The target was a bacterial CHAP domain-containing protein.

Target sequence: MLLAQASLRYAISQLGVKEEPIGSNGGPQVTQYLKSVGLGAGHPWCMAFVYWNVNKACADLNLKNPLLRTGHVLHQYNNTSCKRIPARSSAVKPGDIFIMKIGSKGAGHTGFIEEVKNGYFITIEGNTNDEGSREGYEVCRRQRSISSIHAIIQLP

Starting minibinder sequence: VLHVPFYSLRALVEFLERNELSIDEIKEFVRFNKKALRENGKKAGVSPDELDNLNIVLNYMWYIAAMAKGDEEKAREEMRDFVEDLKEVVQ

Predicted starting complex, target first:
Amino acid sequence: MLLAQASLRYAISQLGVKEEPIGSNGGPQVTQYLKSVGLGAGHPWCMAFVYWNVNKACADLNLKNPLLRTGHVLHQYNNTSCKRIPARSSAVKPGDIFIMKIGSKGAGHTGFIEEVKNGYFITIEGNTNDEGSREGYEVCRRQRSISSIHAIIQLP
Amino acid sequence: VLHVPFYSLRALVEFLERNELSIDEIKEFVRFNKKALRENGKKAGVSPDELDNLNIVLNYMWYIAAMAKGDEEKAREEMRDFVEDLKEVVQ
Repeated sequence: MLLAQASLRYAISQLGVKEEPIGSNGGPQVTQYLKSVGLGAGHPWCMAFVYWNVNKACADLNLKNPLLRTGHVLHQYNNTSCKRIPARSSAVKPGDIFIMKIGSKGAGHTGFIEEVKNGYFITIEGNTNDEGSREGYEVCRRQRSISSIHAIIQLP
Repeated sequence: VLHVPFYSLRALVEFLERNELSIDEIKEFVRFNKKALRENGKKAGVSPDELDNLNIVLNYMWYIAAMAKGDEEKAREEMRDFVEDLKEVVQ
């Protein structure tokens, strides 16, 4: 609970961070997300964004980051020691981490749950677009139908 | 050629099934298509869900190319496996 709340606060503080230049998967702050998982500029960064925010919260709380240090969404989901729950579970709460996937091999997307609504989540995500642009280049708030979410990872 | 945009997941998968790309070609393909989706996707009538799917797939293609670290055979093998996986999705 405390780690999830702190991680979400950090993620919210990052709203509006953009790639520099747009479309590059780069820029000063995006590179910091990527560096936290051992990657350089240019890589997709949604999982790195999640890891970086949990890392910031862990530093404040003097905790070890419970996530695997990886930029690979489905590697994280498949190998995490964190609790995994269905997206439709009543236990989903703010600060939880959503997983989307396409196919079975590795294409995925991730971000934080900000709020649970009836039939959808309000989310905070990196490497995606804002509510009007639909271009994956910033940290922004989105709405995601629960049916589009494969699973949830819960921080301890 | 690498400078043709793909506005549906099915069309993208069909192209990749017929065309094996080098590591550099994968990166160029991804950069081009992400730009095309950003600039023209809405005008081309791409739905929000399809736009999300295309971006997620393109990002993973980039990941395959980058993590191969210059090993073209590794990249080719991972791309073939990914394309086969995507064929199930688009059927």

All structures and outcomes here were computed by a structure prediction model rather than measured, and real binding may differ.

## Variant 1

Mutating the binder's Tyr60 to Leu and Asp85 to Ala was predicted to be very harmful. Tyr60 had hydrogen-bonded to target His72, and Asp85 to target Ser104 and Lys105. Neither new side chain could form such bonds, which may explain why the binder could not be placed reliably. The starting design was retained.

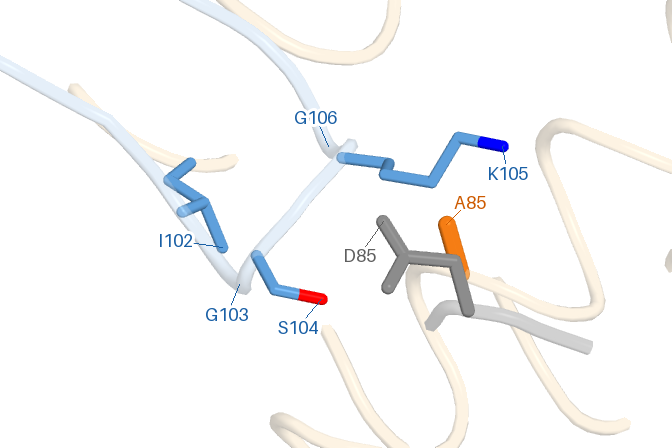
Asp85 to Ala beside target residues Ile102 through Gly106, with the old side chain gray, the new one orange and the target blue. Here and below, any dashes link polar atoms that lie close in one sampled model; some don't hold up in repeat predictions, and the text doesn't count them.

## Variant 2

Ile56 to Ala with Ala66 to Thr, both in helix 3, was predicted to be harmful. Ile56 had rested against target Ile102, Ala107, Gly108 and His109, whereas alanine only grazed the first three, probably leaving the patch underfilled. Contact between binder position 66 and target His43 also faded.

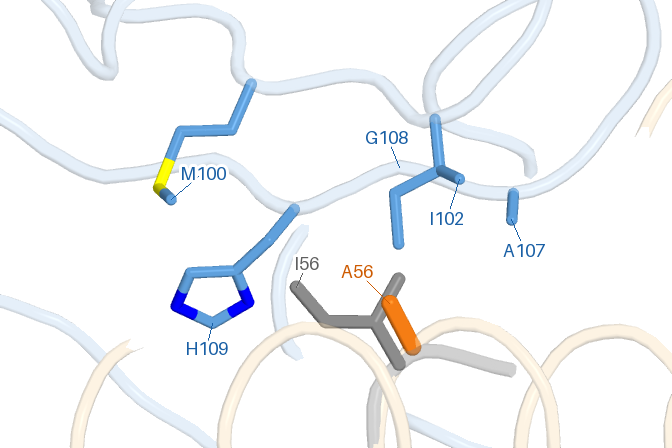
Ile56 to Ala, with target Ile102, Ala107, Gly108 and His109.

## Variant 3

Changing Asp52 to Gln and Trp62 to Leu in helix 3 was predicted to be severely harmful. Asp52 had formed salt bridges with target Arg142 and Arg144, and Trp62 had hydrogen-bonded to the backbone of target Gly42. No dependable binding arrangement emerged, possibly because neutral glutamine could not balance the arginines.

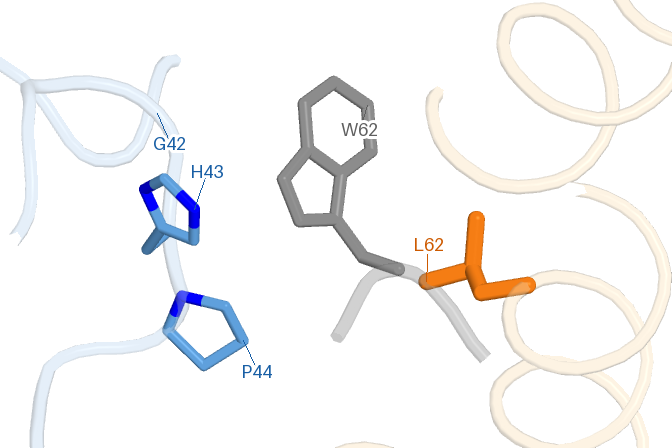
Trp62 to Leu, overlaid on the earlier pose, with target Gly42, His43 and Pro44.

## Variant 4

Trp62 to Tyr with Asp85 to Tyr was predicted to be highly harmful, leaving the binder's placement uncertain. Trp62 had lain against target Gly42 and Pro44. In helix 4, a bulky ring may have been a poor substitute for the compact Asp85, which had hydrogen-bonded to the target backbone at Ser104 and Lys105.

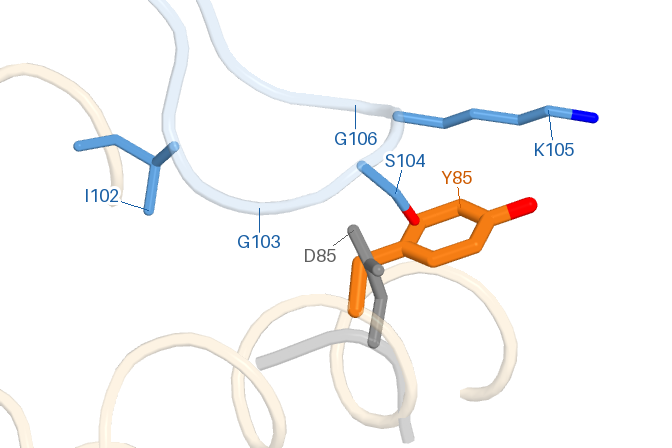
Asp85 to Tyr beside target residues Ile102 through Gly106.

## Variant 5

Mutating Leu51 to Ala and Asn59 to Asp in helix 3 was predicted to be very helpful, giving the best design so far. Ala51 still touched target Arg134, while Asp59 stayed against target Pro44 and gained a hydrogen bond to target Asn127, plausibly because carboxylates are strong acceptors. In binder helix 2, Lys34 gained a salt bridge with target Glu135, and Leu37 met target Arg134. Both mutations were carried forward, with their separate contributions unresolved.

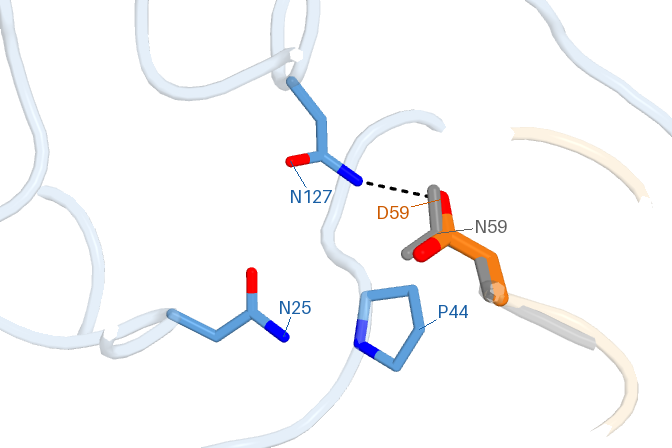
Asn59 to Asp, with target Asn25, Pro44 and Asn127.

## Variant 6

Leu37 to Arg with Ala51 to Glu was predicted to be very harmful. Glu51 gained a salt bridge with target Arg134 and a hydrogen bond to target Asn129. However, Arg37 gave up leucine's contact with target Arg134, and binder Lys34 and Arg38 lost their salt bridges with target Glu135. These losses may have outweighed the gains.

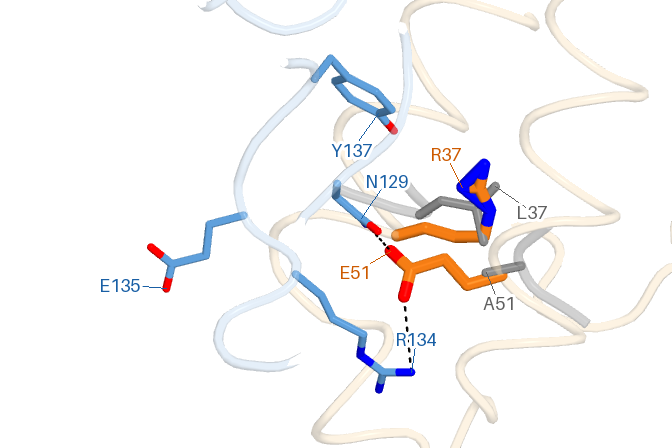
Ala51 to Glu and Leu37 to Arg, with target Asn129, Arg134, Glu135 and Tyr137.

## Variant 7

Together, Ser22 to Thr and Asn55 to Thr were predicted to be harmful. Binder loop position 22 made no lasting target contact in either form. In helix 3, position 55 traded a hydrogen bond to the backbone of target Arg134 for one to target Tyr137. Binder Lys34 also let go of target Glu135, suggesting a poorer fit along that loop.

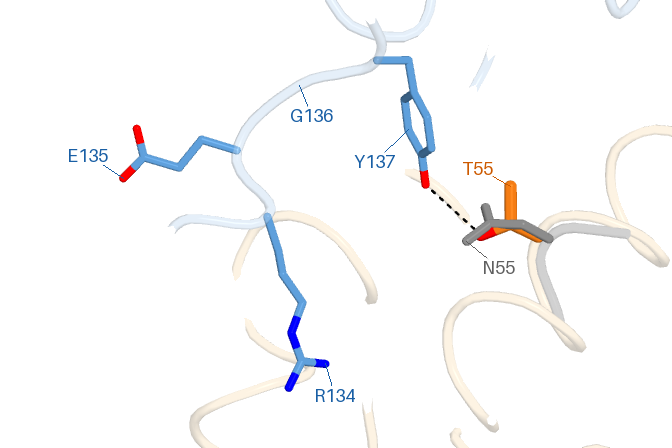
Asn55 to Thr beside target residues Arg134 through Tyr137.

## Variant 8

Changing Arg38 to Lys and Val57 to Gly was predicted to be severely harmful, and the binder shifted. Arg38 had contacted target Ile22, Glu135 and Tyr137; lysine instead bonded to the target backbone at Asp130 and Ser133. Glycine lost most of valine's contact with target Ile102 and may also have destabilized helix 3.

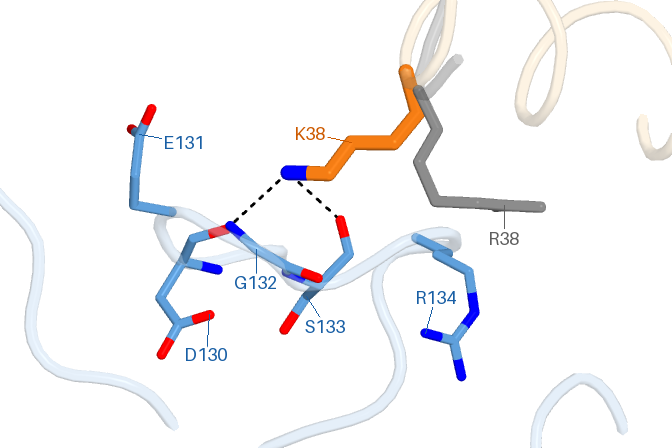
Arg38 to Lys, with the old binder overlaid on the new pose, beside target residues Asp130 through Arg134.

## Variant 9

The pairing of Arg38 to Ala with Asp52 to Glu was predicted to be harmful. Alanine touched target Tyr137 but could not keep the salt bridge with target Glu135. Glu52 preserved the bridges to target Arg142 and Arg144 but approached the like-charged target Glu125. Either mutation could have been responsible.

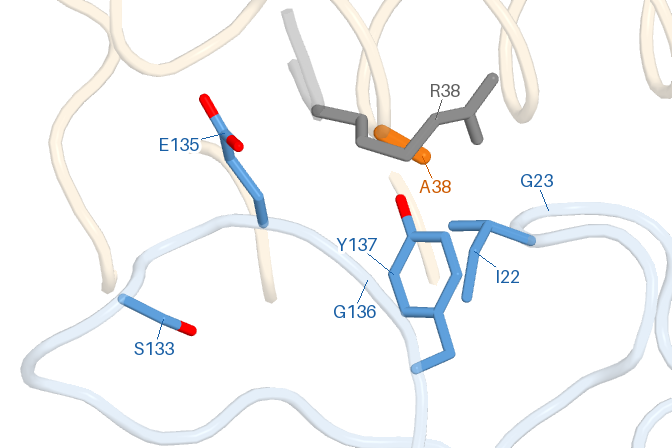
Arg38 to Ala, with target Ile22, Glu135 and Tyr137.

## Variant 10

Leu9 to Phe with Asp52 to Glu was predicted to be highly harmful. In helix 1, phenylalanine met target Ile102 more fully than leucine had. Glu52 kept both salt bridges but again neared target Glu125, and binder Lys34 and Leu37 lost contacts. These changes did not clearly explain so large a penalty.

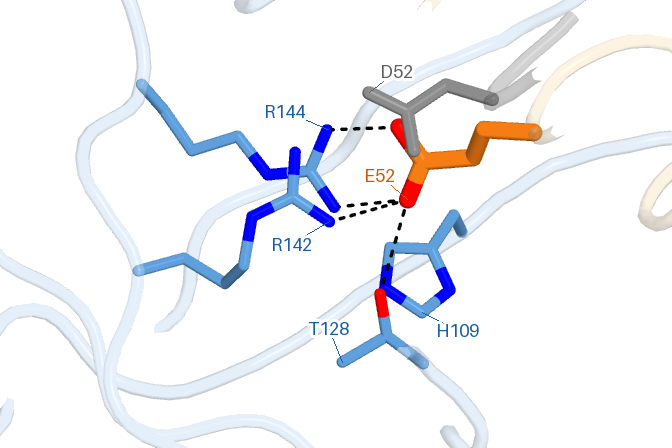
Asp52 to Glu, with target His109, Thr128, Arg142 and Arg144.

## Variant 11

Mutating Trp62 to Thr and Ala66 to Leu was predicted to be helpful, and both joined the best design so far. Thr62 stayed against target Pro44 without tryptophan's hydrogen bond to target Gly42, so that bond was dispensable here. Leu66 settled against target His43, which alanine had scarcely reached. This added packing may have offset the losses, which included binder Lys34's salt bridge.

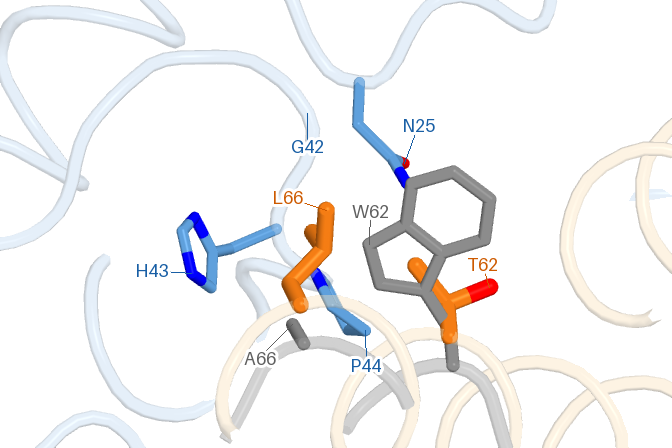
Trp62 to Thr and Ala66 to Leu, with target Gly42, His43 and Pro44.

## Variant 12

Leu37 to Trp combined with Asp52 to Leu was predicted to be harmful. Tryptophan maintained contact with target Arg134. Leu52 lay against target Met100, His109 and Arg144 but forfeited both salt bridges, suggesting that nonpolar packing did not replace charge pairing there.

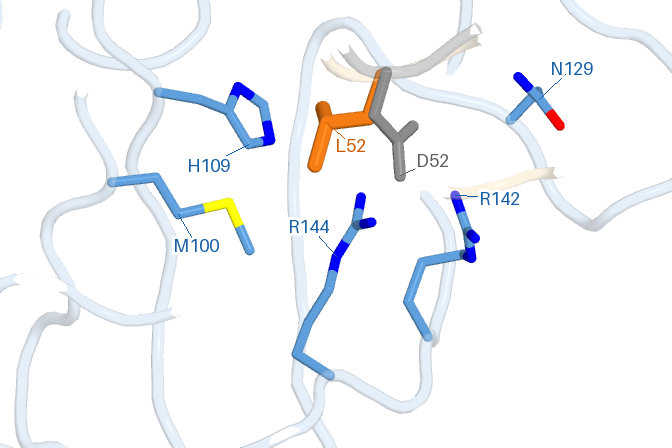
Asp52 to Leu, with target Met100, His109, Arg142 and Arg144.

## Variant 13

Lys34 to Gln with Ser47 to Leu was predicted to be harmless but offered no clear gain, and was not kept. Binder position 34 left target Glu135, while loop position 47 only brushed target Arg134 before and after. New hydrogen bonds from binder Lys42 and Asn55 may have compensated for lost contacts, including binder Arg38's salt bridge.

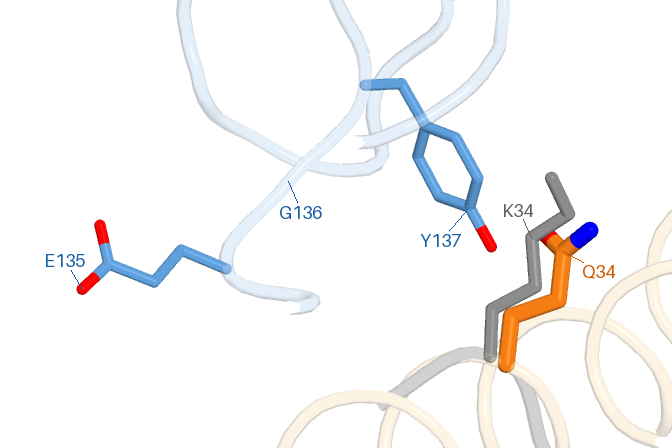
Lys34 to Gln, with target Glu135, Gly136 and Tyr137.

## Variant 14

Changing Asp52 to Glu and Asp59 to Ser was predicted to be harmful. Glu52 still paired with target Arg142 and Arg144. The shorter Ser59 touched target Pro44 but lost the hydrogen bond to target Asn127, a plausible cost, although glutamate's extra length may also have mattered.

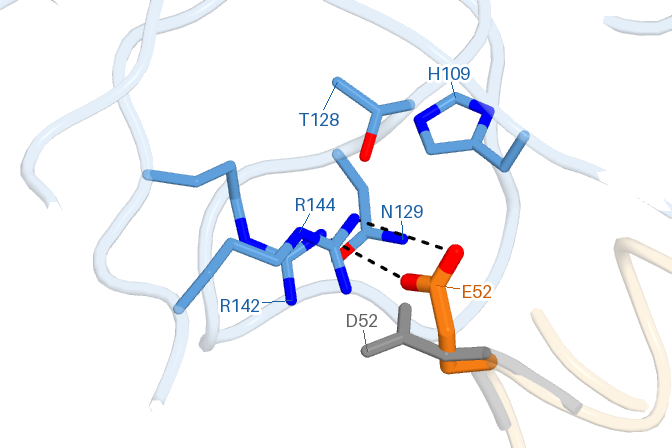
Asp52 to Glu, with target Thr128, Asn129, Arg142 and Arg144.

## Variant 15

Lys34 to Leu with Tyr60 to Val was predicted to be very harmful, and no trustworthy complex was obtained. Lys34 had touched target Glu135, and Tyr60 had covered target His72, Gly106 and Ala107. Since variant 13 had tolerated losing Lys34, removal of the aromatic ring seemed the likelier cause.

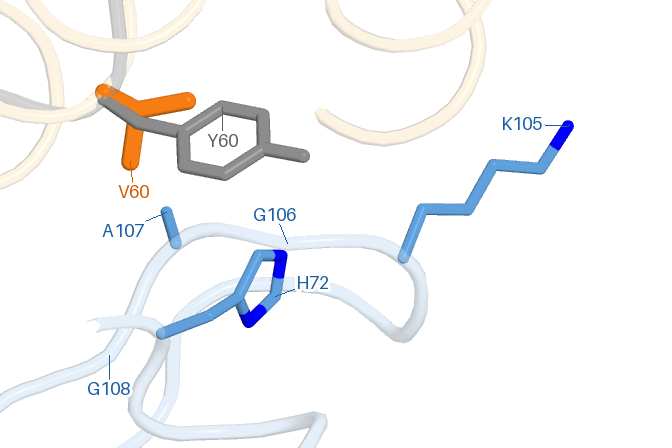
Tyr60 to Val, overlaid on the earlier pose, with target His72, Gly106 and Ala107.

## Variant 16

Mutating Asp52 to Glu and Asp85 to Glu was predicted to be harmful. Glu52 retained its salt bridges. Glu85 bonded to the target backbone at Lys105 and Gly106 but lost aspartate's snug packing and its bonds to target Ser104. Helix 2 also lost contacts. With charge unchanged, side-chain length appeared to matter at one or both sites.

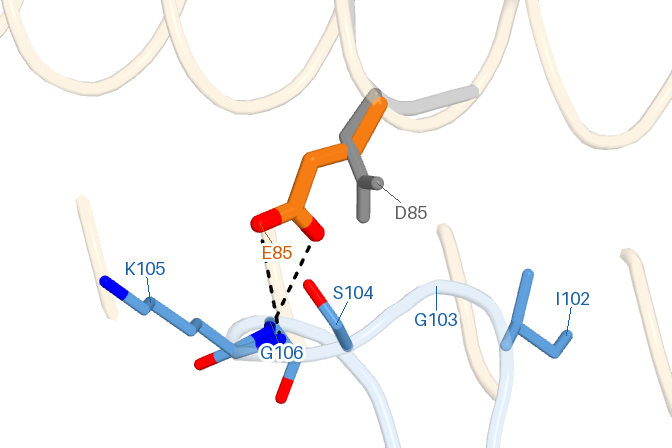
Asp85 to Glu beside target residues Ile102 through Gly106.

## Variant 17

Asn33 to Gln with Met67 to Glu was predicted to be helpful, and both were kept. Position 33 in helix 2 had no persistent target contact either way. In helix 3, Glu67 hydrogen-bonded to target His43, which methionine had only skimmed, and binder Tyr63 also gained contact with it. Glu67 was therefore the likelier contributor, though it was not tested alone.

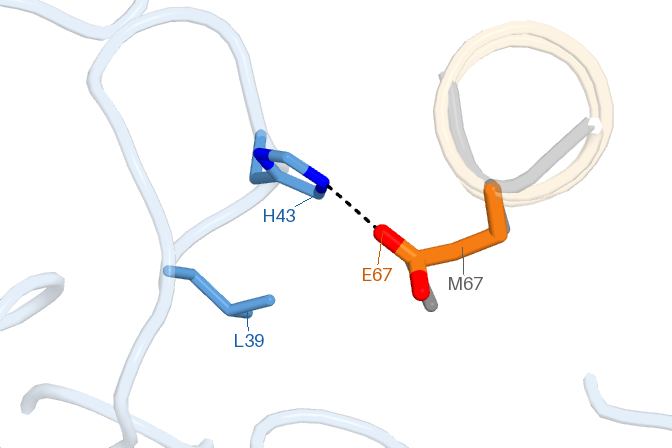
Met67 to Glu, with target Leu39 and His43.

## Overall design and target preferences

The best design overall, variant 17, combined Asn33 to Gln, Leu51 to Ala, Asn59 to Asp, Trp62 to Thr, Ala66 to Leu and Met67 to Glu. Together these were predicted to be very helpful relative to the start, and the interface was modelled with confidence.

Final sequence: VLHVPFYSLRALVEFLERNELSIDEIKEFVRFQKKALRENGKKAGVSPDEADNLNIVLDYMTYIALEAKGDEEKAREEMRDFVEDLKEVVQ

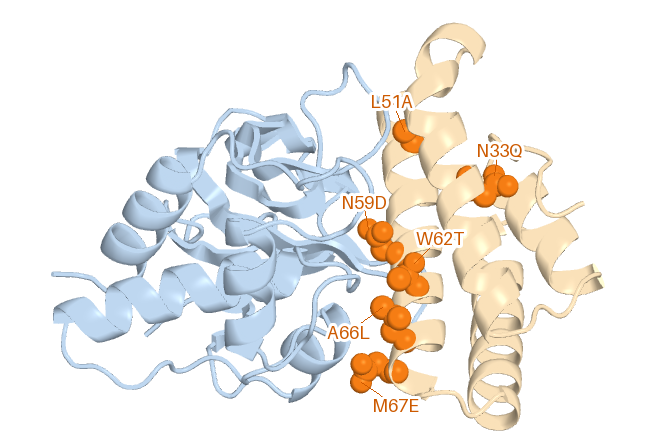
The final complex, with the target pale blue, the binder pale orange and side chains that differ from the start as orange spheres.

Because mutations came in pairs, preferences at single positions remained inferences. The predictions favored an interface built on binder helix 3: a short acid at 52 for target Arg142 and Arg144, hydrophobic side chains at 56 and 57 for target Ile102, aspartate at 59 for target Asn127, and tyrosine at 60 for target His72. They also favored alanine at binder position 51 and threonine at 62, with leucine at 66 and glutamate at 67 facing target His43.

On the flanking helices, the preferred binder residues were Asp85 for the target loop around Ser104, and Leu37 and Arg38 for target Arg134 and Glu135. The predictions argued against neutralizing or lengthening binder Asp52 or Asp85, shrinking positions 56, 57 or 60, and adding polar contacts at the expense of several existing ones.